A minibinder against the ribosome-associated translation inhibitor RaiA

The binder covers a surface of RaiA, from Bacteroidota, where a loop near the start of the chain meets the beginnings of two helices and some neighbouring strands. This surface offers a cluster of hydrophobic side chains, backbone groups available for hydrogen bonding, and charges of both signs.

The target sequence, which may be one domain of the protein, is: MRIIIETPDFKASPSLKTFIESKVAKLEKLHKGIISAEITLEIDVKKTKEVIRCTLILNIPGKDEYVKASSSIFEDAILKAVEAAQRRLRIRKTQTLLDRKKGVKVKSR

The starting design, a minibinder of 89 residues, is: GPYRLYVTTATEKETIELVKLVKKYLPKAQIFLKDKKQKKPYYVNNAKEVKEVFEELKGAKTLKVKVSGKKSKKEFEKLVKLAKKLAKQ

Computed backbone of the complex, before any changes:
């Protein structure tokens, strides 16, 4: 799985990149077919408030997964996005198992 | 709640000492370094990364340092102590 990190509003440090890579790598345990994970960290400033937005896109054959999370802290925004992606991958895994068990879907023929 | 502190430093040594002090009192703090010439601030977590920023910027500059994070009730006194130490500099 290739990991792509984008930080349009700041220059990320090696320690931040390592943190992201370690958390995102956990997603491959839930789905072996992930080709790439693209993480974008943005800082949105409104008045006196800063919001960190984490967008995570998983490139998977058939259908990509797309999640967003936000927080005032990078670590929290990243963890929330990874947790949301884990939930999407678990739902996807369950749906695949159900489709295999059915074998044939009901049709209007 | 969220907090932000701004400090201007004149040298690499001052910046390293500031980052060490911040991480001592606020280990989860987020630290950004910005030079006037650069559009994007640099995120740093330790003295080594501060040194790397100064190597990239090729020389000592006056830097704007932003420290941000999320304070709890327990962290408030640490934040006050940090602010007092910075004011003495």
């Amino acid at each position: 799985m290739r990991i792509i990190i984008e930080t349009p509003d700041f220059k990320a440090s090696p320690s931040l990149k390592t943190f992201i890579e370690s958390k995102v790598a956990k997603l491959e345990k839930l789905h072996k077919g992930i080709i790439s994970a693209e993480i974008t960290l943005e800082i949105d400033v409104k008045k006196t408030k800063e919001v960190i937005r984490c967008t995570l896109i998983l490139n998977i054959p058939g259908k990509d997964e797309y999640v967003k999370a936000s927080s005032s802290i990078f670590e929290d925004a990243i963890l929330k996005a990874v947790e949301a992606a884990q939930r999407r991958l678990r739902i996807r895994k369950t749906q695949t198992l159900l489709d295999r068990k059915k074998g044939v879907k009901v049709k209007s023929r | 709640g969220p907090y932000r502190l701004y400090v201007t430093t004149a040298t690499e040594k001052e910046t390293i000492e500031l980052v060490k002090l911040v991480k001592k009192y606020l280990p989860k703090a987020q630290i950004f370094l910005k030079d006037k010439k650069q559009k994007k601030p640099y995120y740093v977590n330790n003295a080594k990364e501060v040194k790397e920023v100064f190597e990239e910027l090729k020389g000592a500059k006056t830097l704007k340092v932003k420290v941000s994070g999320k304070k709890s009730k327990k962290e408030f006194e640490k934040l006050v102590k940090l602010a007092k130490k910075l004011a003495k500099q």

All structures and effects on binding here are a prediction model's estimates, presumably sensible but never measured.

At the outset, binder F32, on the second strand, rests against target F10, I43 and F74, while binder Y43 meets target F10, L16 and F74. The binder loop from K40 to Y43 runs alongside target P8 to K11. Binder Q30 and E49 add hydrogen bonds, binder R4 and K66 form salt bridges with target E50, and binder E56 pairs with target K11. Each mutant is made from, and compared with, the best design so far, called the working design.

The first mutant, K to F at position 40, is predicted to weaken binding. The lysine lies along target P8, D9 and F10 and donates a hydrogen bond to the backbone of P8. Phenylalanine touches the same residues but has no side-chain donor, which suggests that packing alone does not replace that bond.

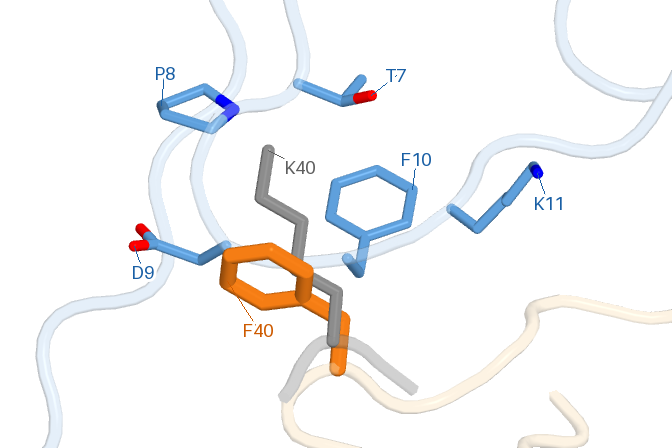
K to F at position 40, with the old side chain in gray, the new one in orange, and target T7, P8, D9, F10 and K11 in blue. Only one of the repeated predictions is pictured each time, with dashes for its possible hydrogen bonds; the text counts only contacts that most of the models share.

Combining Y to K at position 42 with E to Q at position 49 is predicted to destabilize the complex greatly. Binder Y42 normally leans on target K11, while binder E49 hydrogen-bonds to target S13 and S15. The mutant cannot be placed reliably. A lysine beside a lysine could be costly, as could losing a negative charge at the partially positive start of a target helix, but the two effects cannot be separated.

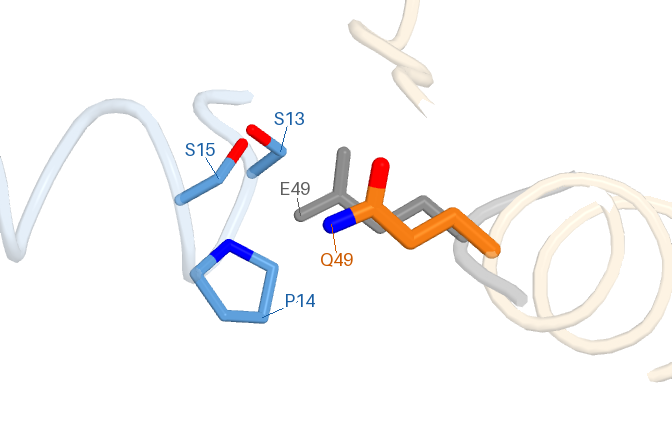
E to Q at position 49, laid onto the working design's pose, with target S13, P14 and S15.

Y to Q at position 42 is predicted to be harmless, though no gain, and the tyrosine stays. Glutamine still lies against target K11 and adds hydrogen bonds to the backbone of target K11 and A12. An aromatic ring therefore seems unnecessary here.

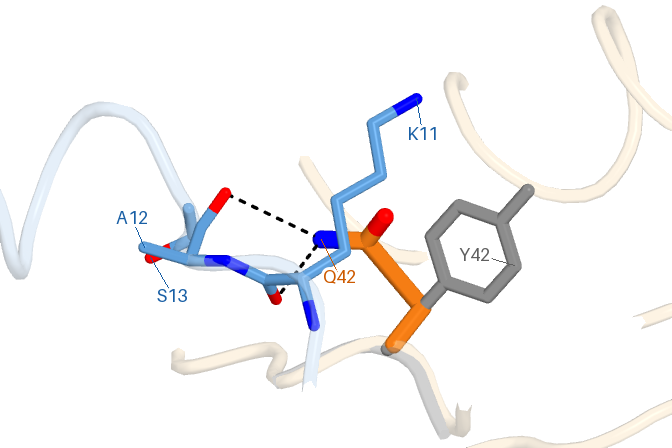
Y to Q at position 42, beside target K11, A12 and S13.

A mutant with K to R at position 40 and Y to K at position 43 underperforms badly in silico. The original residues flank target F10, and without them no dependable arrangement of the complex emerges. Putting a charge where the tyrosine meets target F10, L16 and F74 is a plausible cause, although the arginine may contribute.

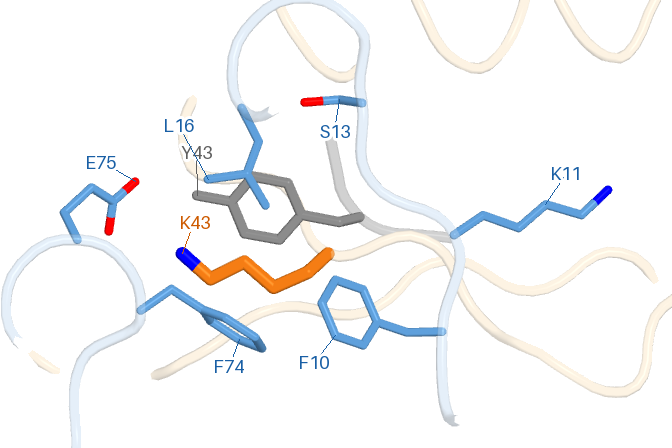
Y to K at position 43, with target F10, K11, S13, L16, F74 and E75.

P to E at position 41 is predicted to impair binding severely. The proline sits against target F10, and its backbone hydrogen-bonds to that of target K11. With glutamate, the binder's placement becomes uncertain. A flexible, charged residue probably suits the aromatic neighbour poorly, and nearby target D9 may repel it.

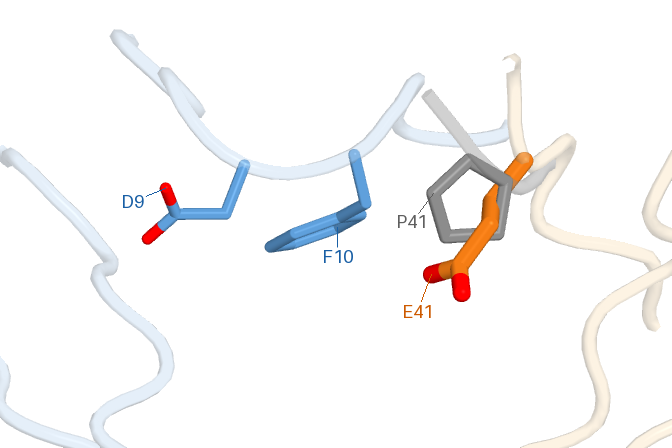
P to E at position 41, superimposed on the working design's pose, with target D9 and F10.

Changing K to I at position 40 is predicted to be harmful. Isoleucine keeps contact with target D9 and F10 but neither touches target P8 nor bonds to its backbone. Like phenylalanine, it lacks a polar tip, which supports the idea that this hydrogen bond matters.

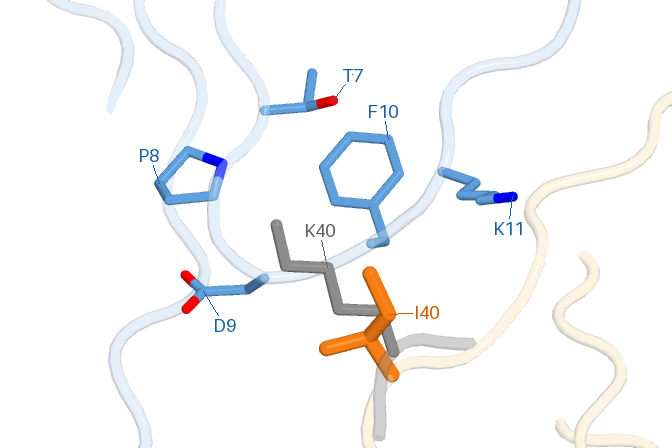
K to I at position 40, alongside target T7 through K11.

The mutant with P to S at position 41 underperforms in silico. Serine preserves the backbone bond to target K11 but gives up the contact with target F10. Binder K40 also loses its bond to target P8 and its contact with target D9, and binder R4 loses its salt bridge. Proline may thus both cover the aromatic ring and hold the loop in shape.

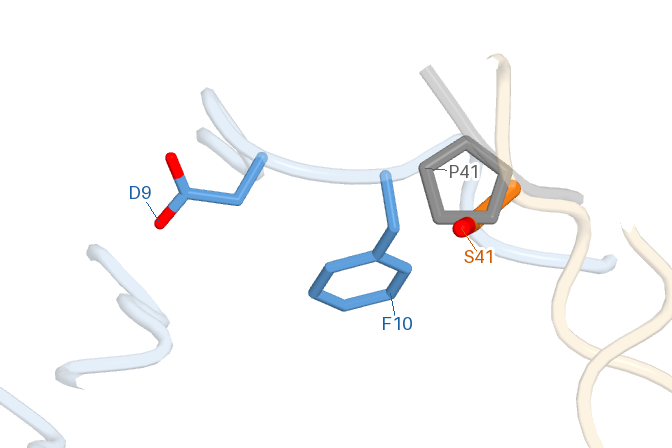
P to S at position 41, near target D9 and F10.

Together, F to R at position 32 and E to Q at position 56 are predicted to weaken binding sharply. The first change puts a charge where phenylalanine meets target F10, I43 and F74, and the second neutralizes the partner of target K11. Either could matter, and the modelled complex is too uncertain to show new contacts.

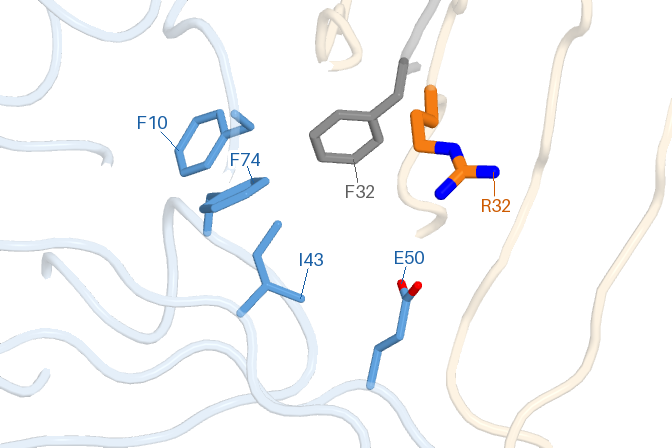
F to R at position 32, with target F10, I43, E50 and F74.

The next mutant carries E to R at position 56 and K to E at position 66, and is predicted to destabilize the complex. Both salt bridges disappear: binder R56 brings a positive charge close to target K11, and binder E66 has no lasting contact with the target. Contacts around target I73 also shift. Charge complementarity appears useful, although the share of each reversal is unknown.

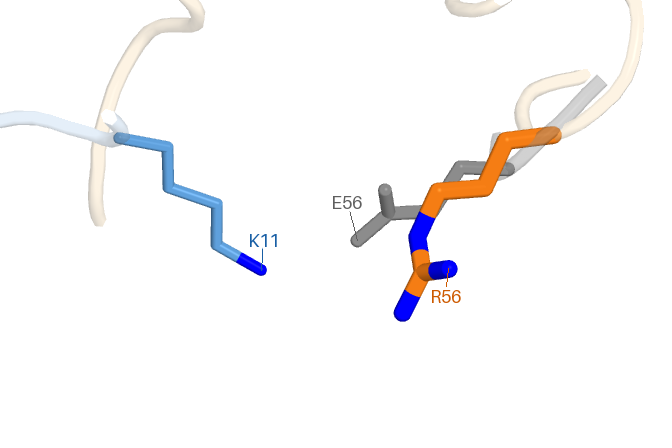
E to R at position 56, next to target K11.

F to E at position 32 is predicted to impair binding. The packing against target F10, I43 and F74 vanishes, and the new carboxylate lies near the like charge of target E50. Binder R4 also loses its salt bridge, and binder Q30 its bond to target S72. This agrees with the arginine mutant in suggesting that the position needs a nonpolar side chain.

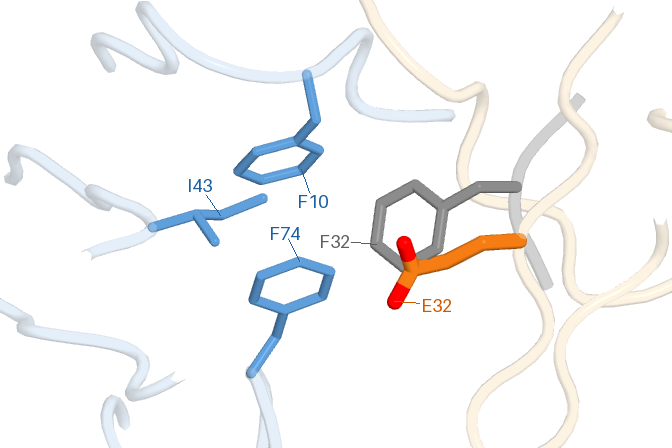
F to E at position 32, with target F10, I43 and F74.

P to F at position 41, paired with Y to A at position 43, is predicted to be very harmful. Both original residues touch target F10 and bond to the backbone of target K11, whereas the mutant finds no trustworthy placement. Alanine presumably leaves the hydrophobic cluster partly uncovered, and phenylalanine may not fit the proline's place.

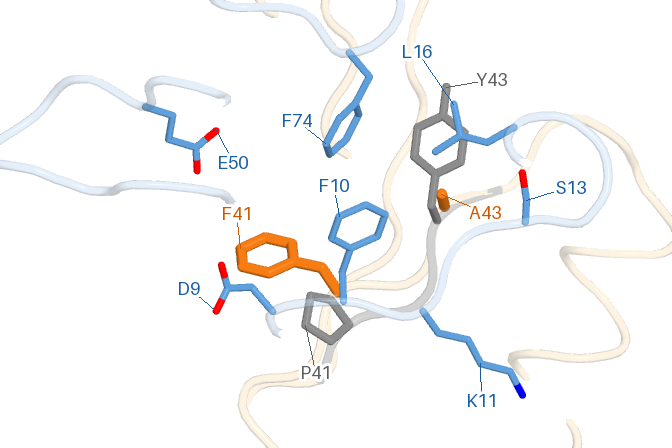
Y to A at position 43 and P to F at position 41, with target D9, F10, K11, S13, L16, E50 and F74.

L to P at position 5, made with K to R at position 66, is predicted to improve binding. Position 5, in the first strand, has no persistent target contact before or after. Binder R66 keeps the salt bridge to target E50, while binder R4 loses its own and binder K70 leaves target I73. Arginine's broad charged group may pair better with the carboxylate, but an indirect effect of the proline is also possible. Both changes enter the working design.

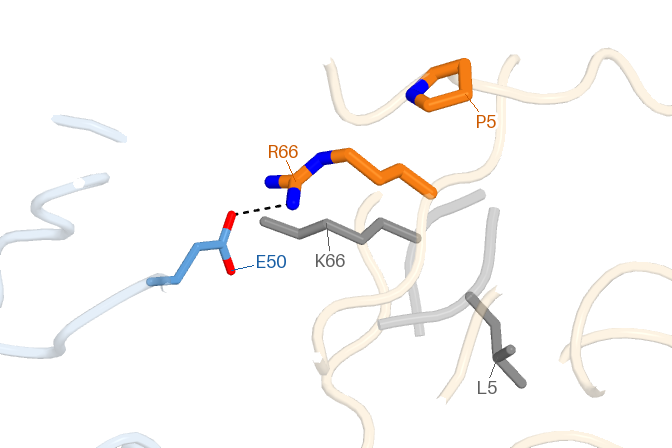
K to R at position 66 and L to P at position 5, with target E50.

With P to E at position 2 and V to Q at position 44, the binder underperforms by a wide margin in silico. Position 2 has no stable target contact in either the working design or the mutant, and position 44 only grazes target S13 in both. Binder E49 stops packing against that serine, but the contacts do not explain so large an effect.

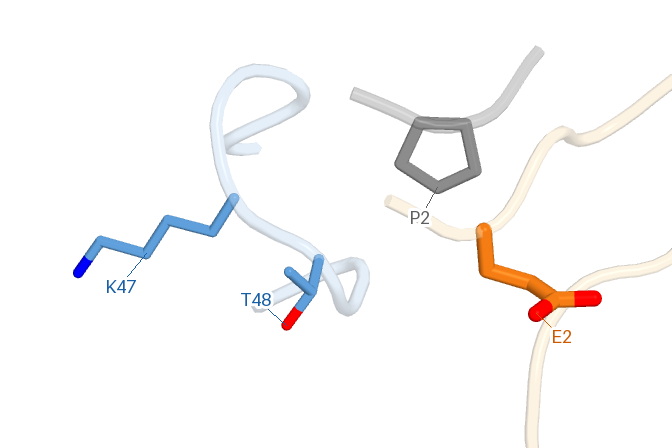
P to E at position 2, near target K47 and T48.

K to M at position 71 is predicted to be helpful. Neither side chain at this loop position steadily touches the target, but binder S68 gains a hydrogen bond to target E50. The benefit is probably indirect, perhaps through a small adjustment of the nearby third strand. The methionine is carried forward.

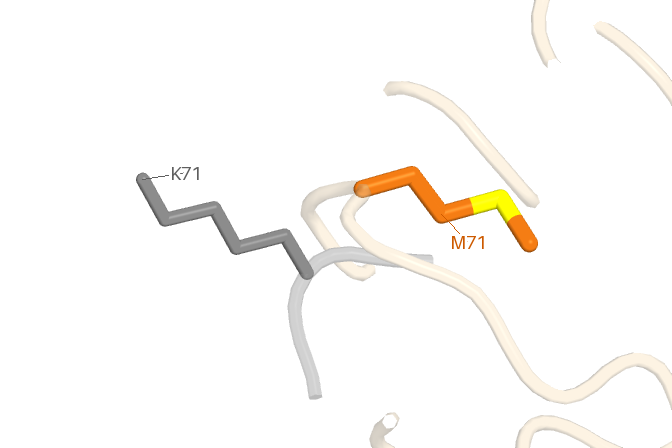
K to M at position 71, with no target residue close enough to be drawn.

Y to H at position 43 is predicted to strengthen binding. Histidine retains the tyrosine's contacts with target F10, L16 and F74 and the backbone bond to target K11. It also touches and hydrogen-bonds to target S13, taking over that role from binder E49. A compact ring with polar nitrogens seems to suit this border between hydrophobic and polar surface, offering a flat face that lysine and alanine lack. The change joins the working design.

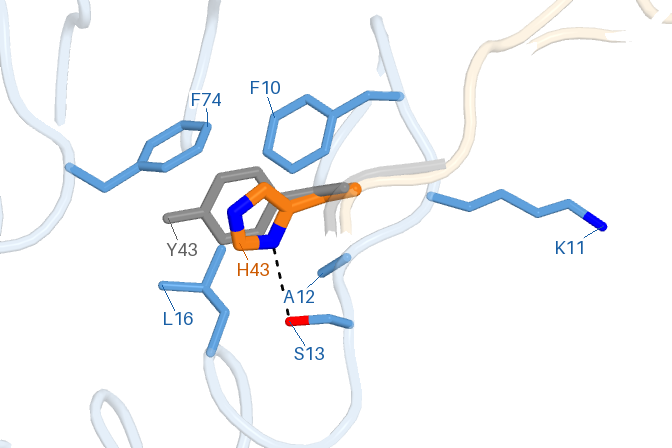
Y to H at position 43, among target F10, K11, A12, S13, L16 and F74.

Q to N at position 30 is predicted to destabilize the complex. From the second strand, glutamine bonds to the backbone of target S72 and F74 and lies against target I73 and F74. Asparagine keeps only the bond to S72 and the packing against F74, and binder Y3 also parts from target I73. Being one methylene shorter, the side chain apparently cannot span the same groups.

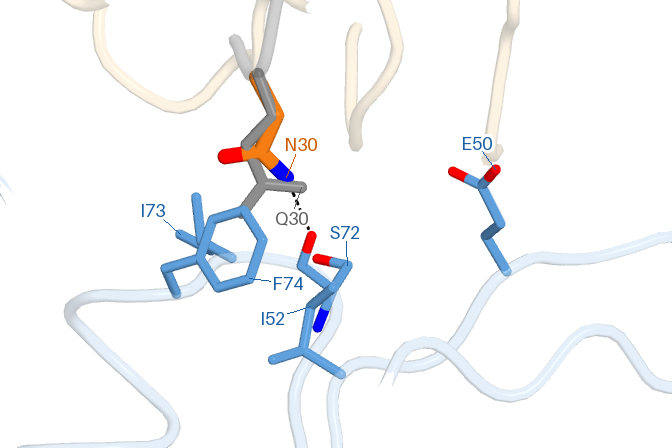
Q to N at position 30, with target E50, I52, S72, I73 and F74.

A mutant bearing P to Y at position 41 and R to L at position 66 is predicted to weaken binding. Tyrosine, like serine earlier, keeps the backbone bond to target K11 but loses target F10, and binder K40 again loses its bond to target P8. Leucine cannot form the salt bridge with target E50. Either loss could account for the result.

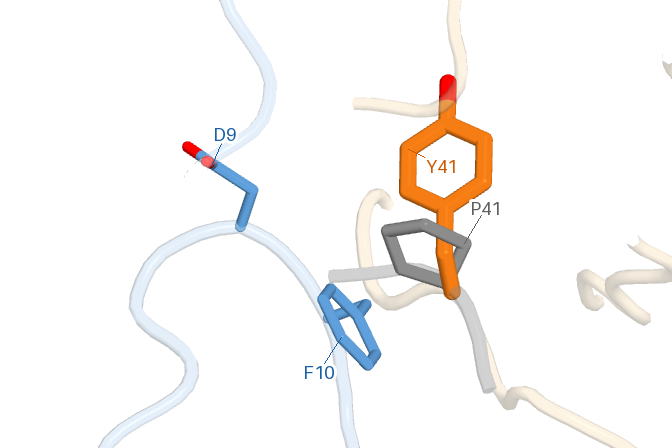
P to Y at position 41, beside target D9 and F10.

V to A at position 22, together with Q to N at position 30, is predicted to leave binding about the same. Position 22, in the first helix, makes no consistent target contact in either form. Asparagine again misses the backbone of target F74, but now bonds to target E50, while binder P5 and S68 gain packing against target K49 and E50, respectively. Since asparagine alone underperforms, the alanine may compensate by letting the binder settle differently. Neither change is kept.

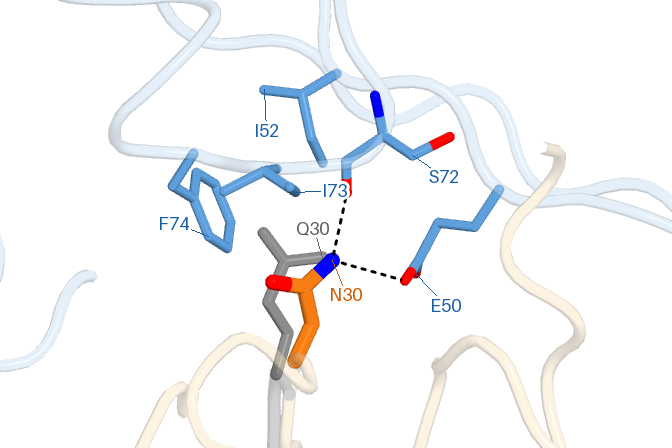
Q to N at position 30 in the double mutant, with target E50, I52, S72, I73 and F74.

The best design overall therefore carries L to P at position 5, Y to H at position 43, K to R at position 66 and K to M at position 71. It far outperforms the starting design in silico, and its interface is predicted with confidence.

Its sequence is: GPYRPYVTTATEKETIELVKLVKKYLPKAQIFLKDKKQKKPYHVNNAKEVKEVFEELKGAKTLKVRVSGKMSKKEFEKLVKLAKKLAKQ

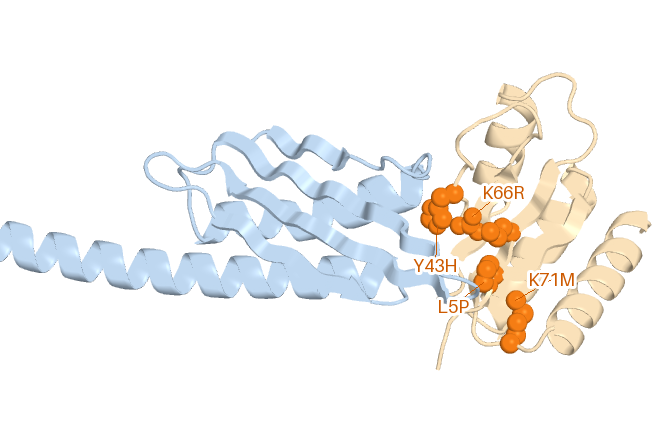
The whole final complex, with the target in pale blue, the binder in pale orange, and side chains that differ from the start as orange spheres.

For this surface of RaiA, the predictions favor a binder that covers target F10 and F74 with rings: phenylalanine at position 32, proline at 41, and at 43 a histidine that also reaches target S13. They favor hydrogen bonds to the target's backbone, from the main chain at binder positions 41 and 43 and from long donors, glutamine at 30 and lysine at 40. Around this centre, the preferred design has arginine at 66 facing target E50, glutamate at 56 facing target K11, and glutamate at 49 near target S15, although the evidence for these comes from paired changes. Position 42 accepts glutamine, and methionine at 71 appears to help from outside the interface. The predictions argue against charged side chains on the hydrophobic cluster, purely nonpolar ones at position 40, replacing the proline at 41, and like charges facing target K11 and E50.